Side-chain changes in a minibinder against a Bacteroidota sigma-24 subunit

The binder covered a long, mostly helical surface of an ECF-subfamily RNA polymerase sigma-24 subunit from Bacteroidota. Its first helix lay along the target's N-terminal region, where aromatic and aliphatic side chains were bordered by lysines and arginines, and its second helix met a largely hydrophobic patch in the C-terminal region. All structures and binding effects described here were predicted by computation, and none was measured in a laboratory.

Target sequence: MENHNLADILKGCRRKERAAQKELYRQFYGYAMSVSLRYCDNEDEAIEVANDAFLKVFLNIQRYDADLPFKPWFRRILINTAINHIKKKQKLKISTLMDTEYNIPDTEEILARLGFQELMALVRSLSTAYRTVFNLYVLDGFTHEEISQELGISVGTSKSNLSKARERLRQLIIQQMQQ

Starting sequence of the 64-residue binder: NEDDEGYSEEEKEYRKTIREFAKEDQKEALKEARKELQEEDSPDSIIYKEAAKRFINGEPFRKE

A model of the two together, with the target as the first chain:
Amino acid sequence: MENHNLADILKGCRRKERAAQKELYRQFYGYAMSVSLRYCDNEDEAIEVANDAFLKVFLNIQRYDADLPFKPWFRRILINTAINHIKKKQKLKISTLMDTEYNIPDTEEILARLGFQELMALVRSLSTAYRTVFNLYVLDGFTHEEISQELGISVGTSKSNLSKARERLRQLIIQQMQQ
Amino acid sequence: NEDDEGYSEEEKEYRKTIREFAKEDQKEALKEARKELQEEDSPDSIIYKEAAKRFINGEPFRKE
């Protein structure tokens, strides 16, 4: 049986057809993991978030507007699932005080030489609070007001965490070039 | 099970379904996720790297 376009898969998911659900999982699990890994501390946590997001897709597929792109809708579910996971574990409270001193003014030349994977590894090494605000604001395009609502922090705290994330990343970039 | 207070029967069924899919497909899907994150030239990798680089340098990186 060859029902391979996304529209047919989503239609089958709306009818709760197991084969369509499996095909959606197969086609989008990699994407789900790629989003979840940006927010989570480790692979096992990201797997949990990804699978919880698929659960929400199946539970809410009737509300999905088939005339709109699926991936942005799924991405929002993934991000919200990751945020809820982080909040449930209270990781935002614990990690907001992990910053150290700032001492690095010029990182541009070093940063230009880093590959994508090296850069994302530095982001992943941030505290949960800094990494979460960085992902939401810089990579996923949320405003500080949206971040405030999603994380339950003030707009000022969102701006402060983002600024501290920037400075911590600058420190890490210099440290990586030192021995 | 009893620790799942608040889960509907429909939600319990989907959780079982997802566990089955994970047994069958998770390894390959996870391999693709790692590959996608490691791709230097994917559309997402290029966009994310540029946004991150500009942000760290204090340069404009988004419209707002």

Each trial altered the parent sequence, meaning the best design up to that point, and was compared with it. Changes were carried forward only when they improved the prediction.

In trial 1, I56Y+G58Y was predicted to bind far worse. Binder Ile56, near the end of the second helix, had nestled among target Leu111, Leu169, Arg170 and Ile173, while Gly58 in the following loop only grazed target Arg166. The variant could not be placed reliably. Crowding by the larger rings was plausible, but neither change could be blamed alone.

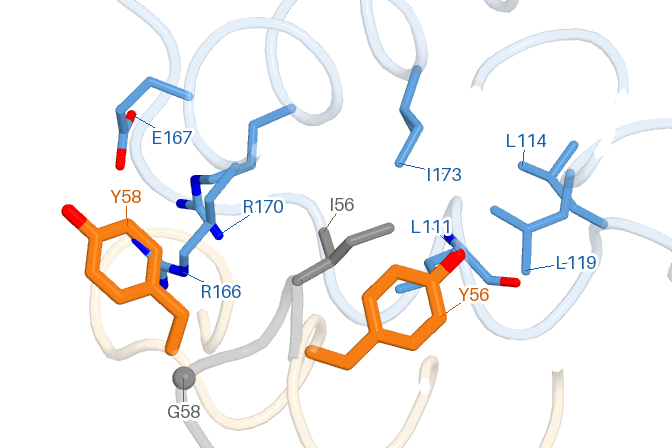
I56Y+G58Y laid onto the parent's pose near target Leu111, Arg166, Arg170 and Ile173, with old side chains gray, new ones orange and target residues blue. The close-ups each come from a single predicted structure, whose polar contacts are dashed; the discussion ignores those that don't recur across predictions.

Trial 2, A22S+I56M, was also predicted to impair binding severely. Ser22 in the binder's first helix, like the alanine before it, only brushed target Tyr25 and Asn51. Met56 stayed against target Leu111 and Leu169 but lost Ile173 and a backbone hydrogen bond to Arg166. This suggested that shape mattered as well as hydrophobicity, although the serine may have contributed.

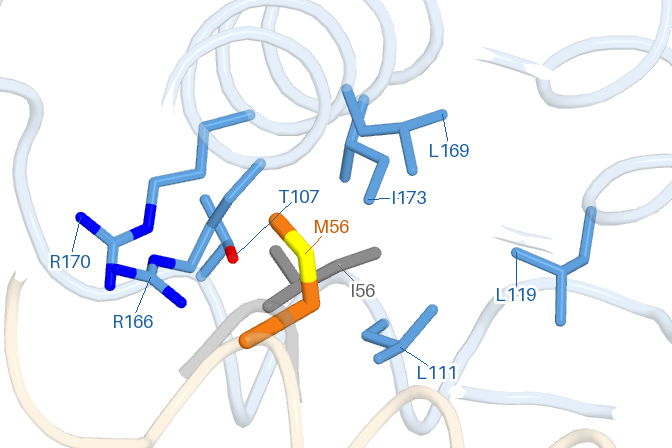
I56M among target Leu111, Arg166, Leu169, Arg170 and Ile173.

The single change F55K, in trial 3, was predicted to be highly damaging. Phe55 on the binder's second helix had rested against target Phe134, Val138, Leu162 and Arg166, and with lysine no dependable bound arrangement emerged. A positive charge probably suited neither the nonpolar pocket nor the adjacent arginine.

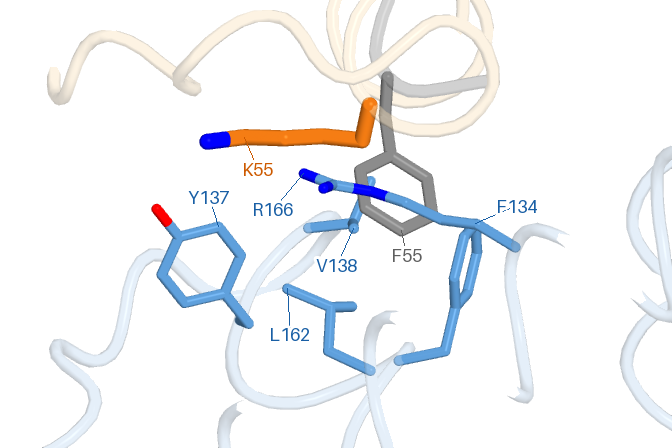
F55K beside target Phe134, Val138, Leu162 and Arg166.

Trial 4 introduced S45A, which was predicted to improve binding. Both serine and alanine, early in the second helix, touched target Phe116, and binder Lys49 now also reached target Leu119. Alanine favors helices and presents a plain methyl group to the aromatic ring, either of which could explain the gain. S45A entered the parent sequence.

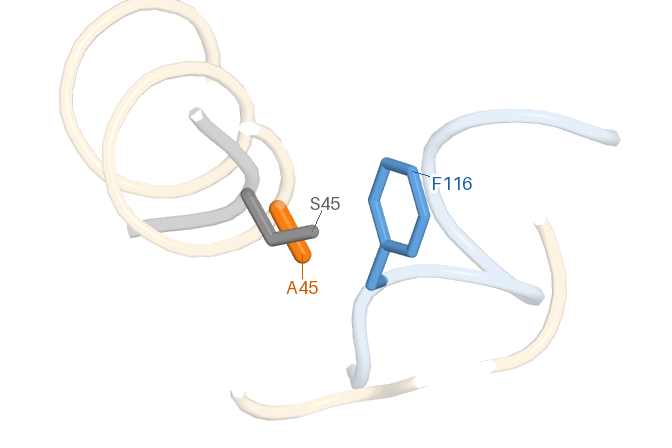
S45A next to target Phe116.

K49R, in trial 5, was predicted to be tolerated, without benefit. This second-helix position kept its contact with target Leu119 and exchanged Phe116 for Gly115. The two long, positively charged side chains appeared interchangeable, and lysine was retained.

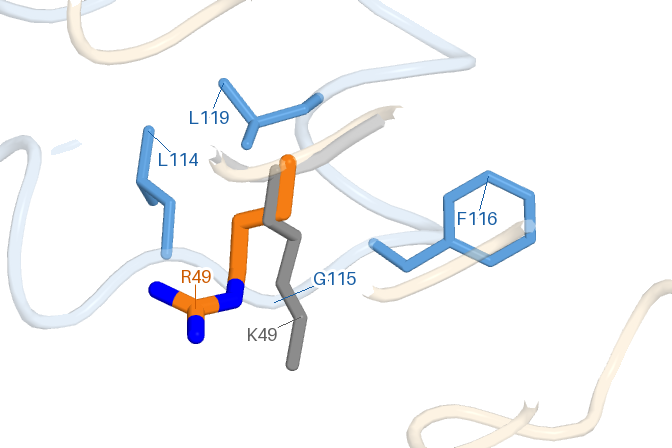
K49R with target Gly115, Phe116 and Leu119.

With I56E, the design in trial 6 was predicted to bind much worse. Glutamate kept only the contact with target Leu111, giving up Leu169, Ile173 and the backbone hydrogen bonds to Arg166 and Arg170. The nearby arginines evidently did not compensate for putting a charge in a hydrophobic site. A preference for a compact, branched, nonpolar side chain would fit all three replacements of binder Ile56.

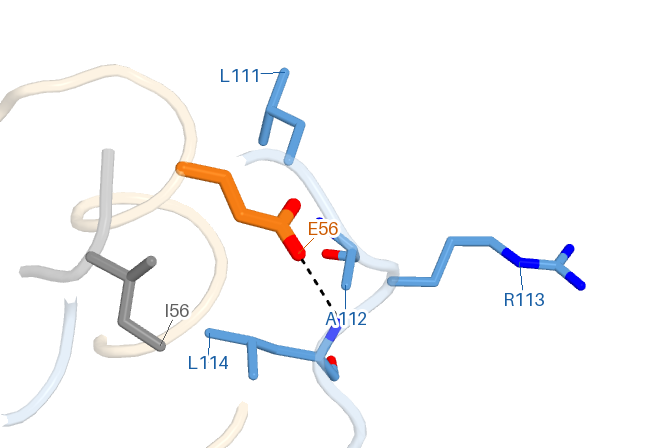
I56E near target Leu111, Ala112, Arg113 and Leu114, with the old binder laid onto the new pose.

Trial 7, Y48F+F55Q, was predicted to be strongly damaging. Phe48 on the binder's second helix preserved the tyrosine's contacts with target Arg38, Phe116, Leu119, Met120 and Leu139. Binder Gln55 hydrogen-bonded to target Arg166 but no longer reached Phe134 or Leu162. Given trial 3, losing the ring at position 55 was the likelier cause, though Y48F was not tested separately.

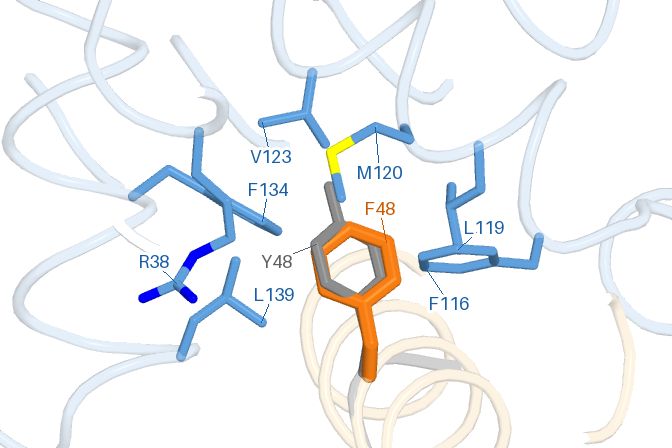
Y48F among target Arg38, Phe116, Leu119, Met120 and Leu139.

In trial 8, L30I was predicted to impair binding. Leu30 on the binder's first helix had spanned target Tyr29, Met33, Glu43 and Ile47, whereas isoleucine met only Ile47. Because the two side chains are isomers, the loss probably reflected shape, with branching nearer the backbone fitting this surface less well.

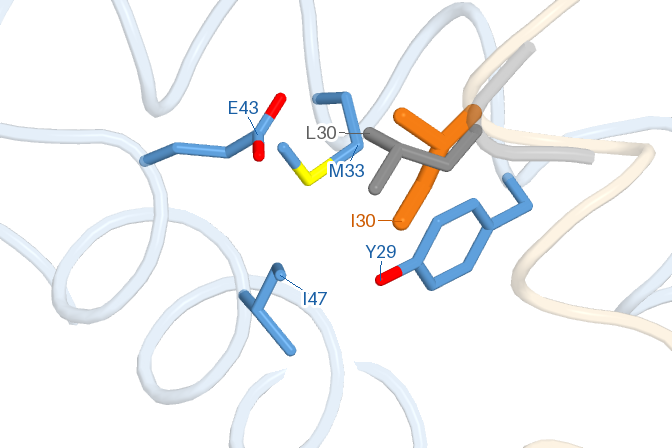
L30I facing target Tyr29, Met33, Glu43 and Ile47.

E11M, in trial 9, was predicted to leave binding about the same. Glu11, early in the binder's first helix, lay against target Leu59, and methionine reached Leu55 as well. The added hydrophobic contact brought no evident advantage, and the change was dropped.

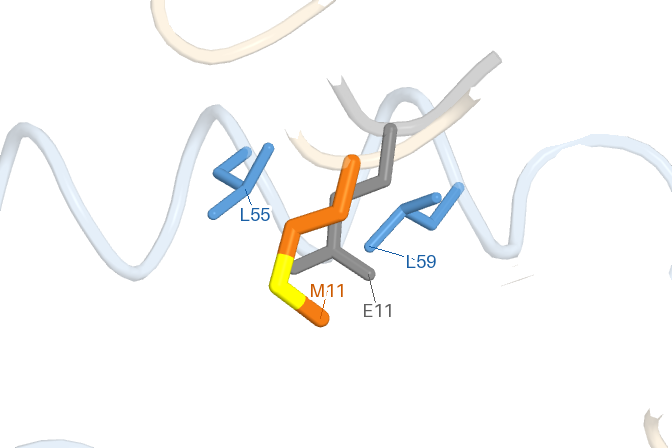
E11M beside target Leu55 and Leu59.

Trial 10 tested L37V+E40D, and the variant was predicted to bind worse. Val37, late in the binder's first helix, still met target Ser34 and added target Leu37. In the binder's connecting loop, Asp40 kept the hydrogen bonds to the backbone of target Phe116 and Gln117 but lost the glutamate's packing against Phe116. Either aspartate's shorter reach or valine's lower helix propensity could have been responsible.

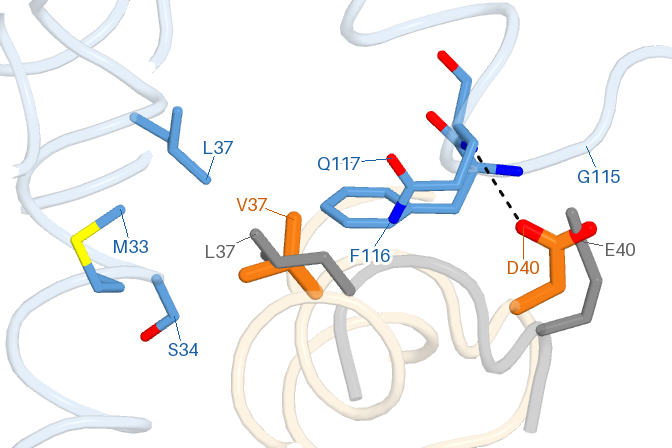
L37V+E40D with target Ser34, Leu37, Gly115, Phe116 and Gln117.

In trial 11, R62M was predicted to be tolerated but no better. In the parent sequence, this position in the C-terminal tail had no stable partner on the target, and methionine found none either. Arginine stayed.

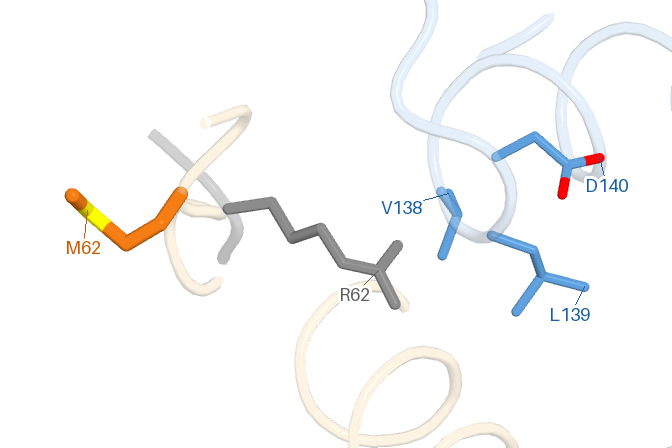
R62M near target Val138, Leu139 and Asp140.

A29L+Q38R, in trial 12, was predicted to be advantageous. In the binder's first helix, Ala29 had touched only target Tyr29, whereas leucine extended to Tyr25 and Arg26 too. Position 38 merely skimmed target Gln117 with either side chain. Fuller coverage of the tyrosines was therefore the likelier explanation, although the changes were not separated. Both joined the parent sequence.

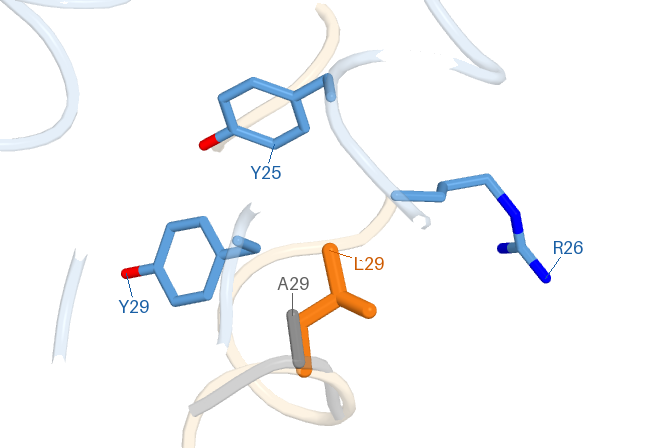
A29L against target Tyr25, Arg26 and Tyr29.

Trial 13, L29A+K63D, gave a design predicted to bind worse. Restoring alanine removed the contacts with target Tyr25 and Arg26, while position 63 in the binder's tail made no lasting contact before or after. This supported a role for binder Leu29, without excluding an effect of the reversed charge.

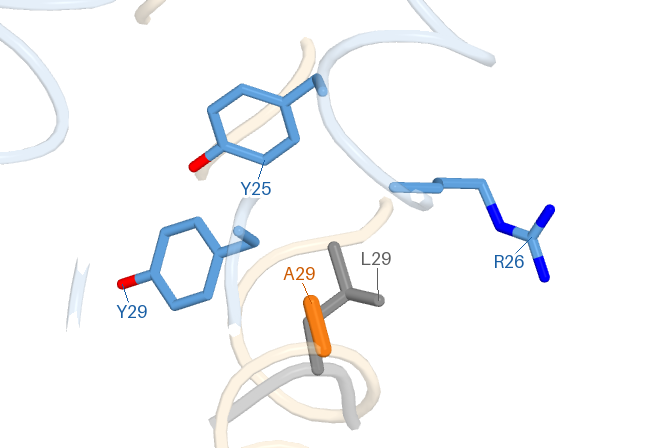
L29A against target Tyr25, Arg26 and Tyr29.

In trial 14, F21Q+A22I was predicted to impair binding greatly. Phe21 on the binder's first helix had lain among target Arg18, Gln21, Lys22, Tyr25 and Phe58. Glutamine retained only Arg18 and a hydrogen bond to target Gln21. Binder Ile22 pressed against target Tyr25, Asn51, Phe54, Leu55 and Phe58, but contacts shifted along the helix, and binder Glu10 lost its salt bridge to target Lys16. The missing ring, the added bulk or both may have unseated the helix.

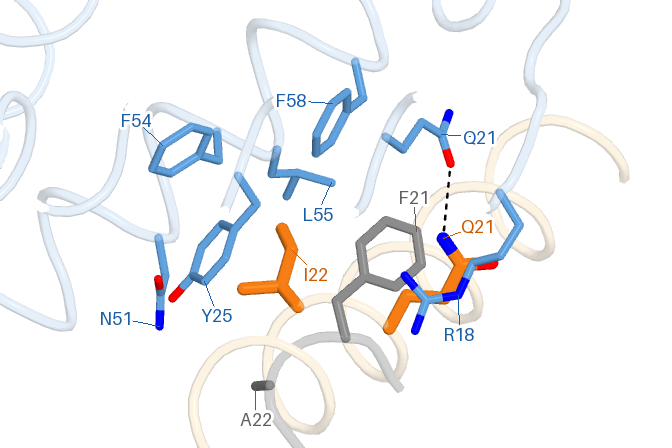
F21Q+A22I among target Arg18, Gln21, Tyr25, Phe54 and Phe58.

Trial 15, E20K+D25E, was predicted to be roughly neutral and was not kept. On the binder's first helix, Lys20 forfeited the salt bridge to target Arg18, while Glu25 preserved those to target Lys22 and Arg26. Binder Glu13 now paired with Arg18, which may have offset the loss.

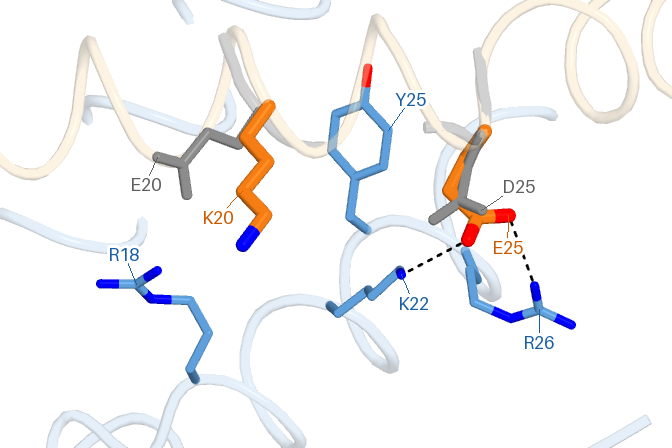
E20K+D25E alongside target Arg18, Lys22, Tyr25 and Arg26.

D44F, in trial 16, was predicted to make little difference to binding. Neither aspartate nor phenylalanine at this second-helix position engaged the target consistently, so the ring apparently had nothing to contribute, and aspartate remained.

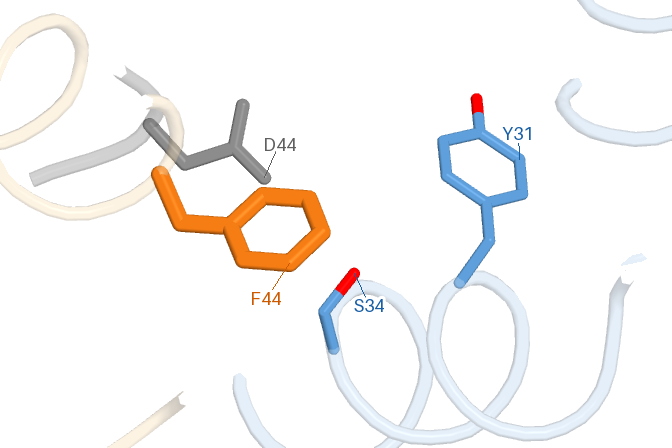
D44F near target Tyr31 and Ser34.

The best design was that of trial 12, which carried A29L+Q38R+S45A. It was predicted to bind far better than the starting design, and its interface was modelled with confidence.

Final sequence: NEDDEGYSEEEKEYRKTIREFAKEDQKELLKEARKELREEDSPDAIIYKEAAKRFINGEPFRKE

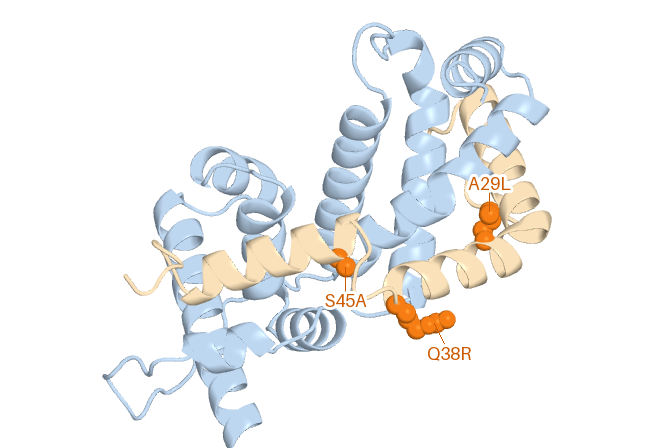
The whole final complex, with the target pale blue, the binder pale orange and the side chains of A29L+Q38R+S45A as orange spheres.

Overall, the predictions favored closely fitted hydrophobic side chains on both binder helices. On the second, they favored aromatic Phe55 against target Phe134, Val138 and Leu162, branched Ile56 against target Leu111, Leu169 and Ile173, and small, nonpolar Ala45 beside target Phe116. Binder Tyr48 also covered a broad patch, though its importance was not isolated. On the first helix, they favored leucine over isoleucine at position 30 and, on the evidence of paired changes, leucine at 29 and phenylalanine at 21 with a small neighbor at 22.

Around this core, acidic binder residues faced target Lys16, Arg18, Lys22 and Arg26 and tolerated some rearrangement, while the changes tried at binder positions 11, 44, 49 and 62 mattered little. The predictions disfavored charge at 55 or 56, and shortening binder Leu37 and Glu40 together. Every variant that replaced Phe55 or Ile56 was predicted to bind far worse, making these the side chains most worth preserving against this target.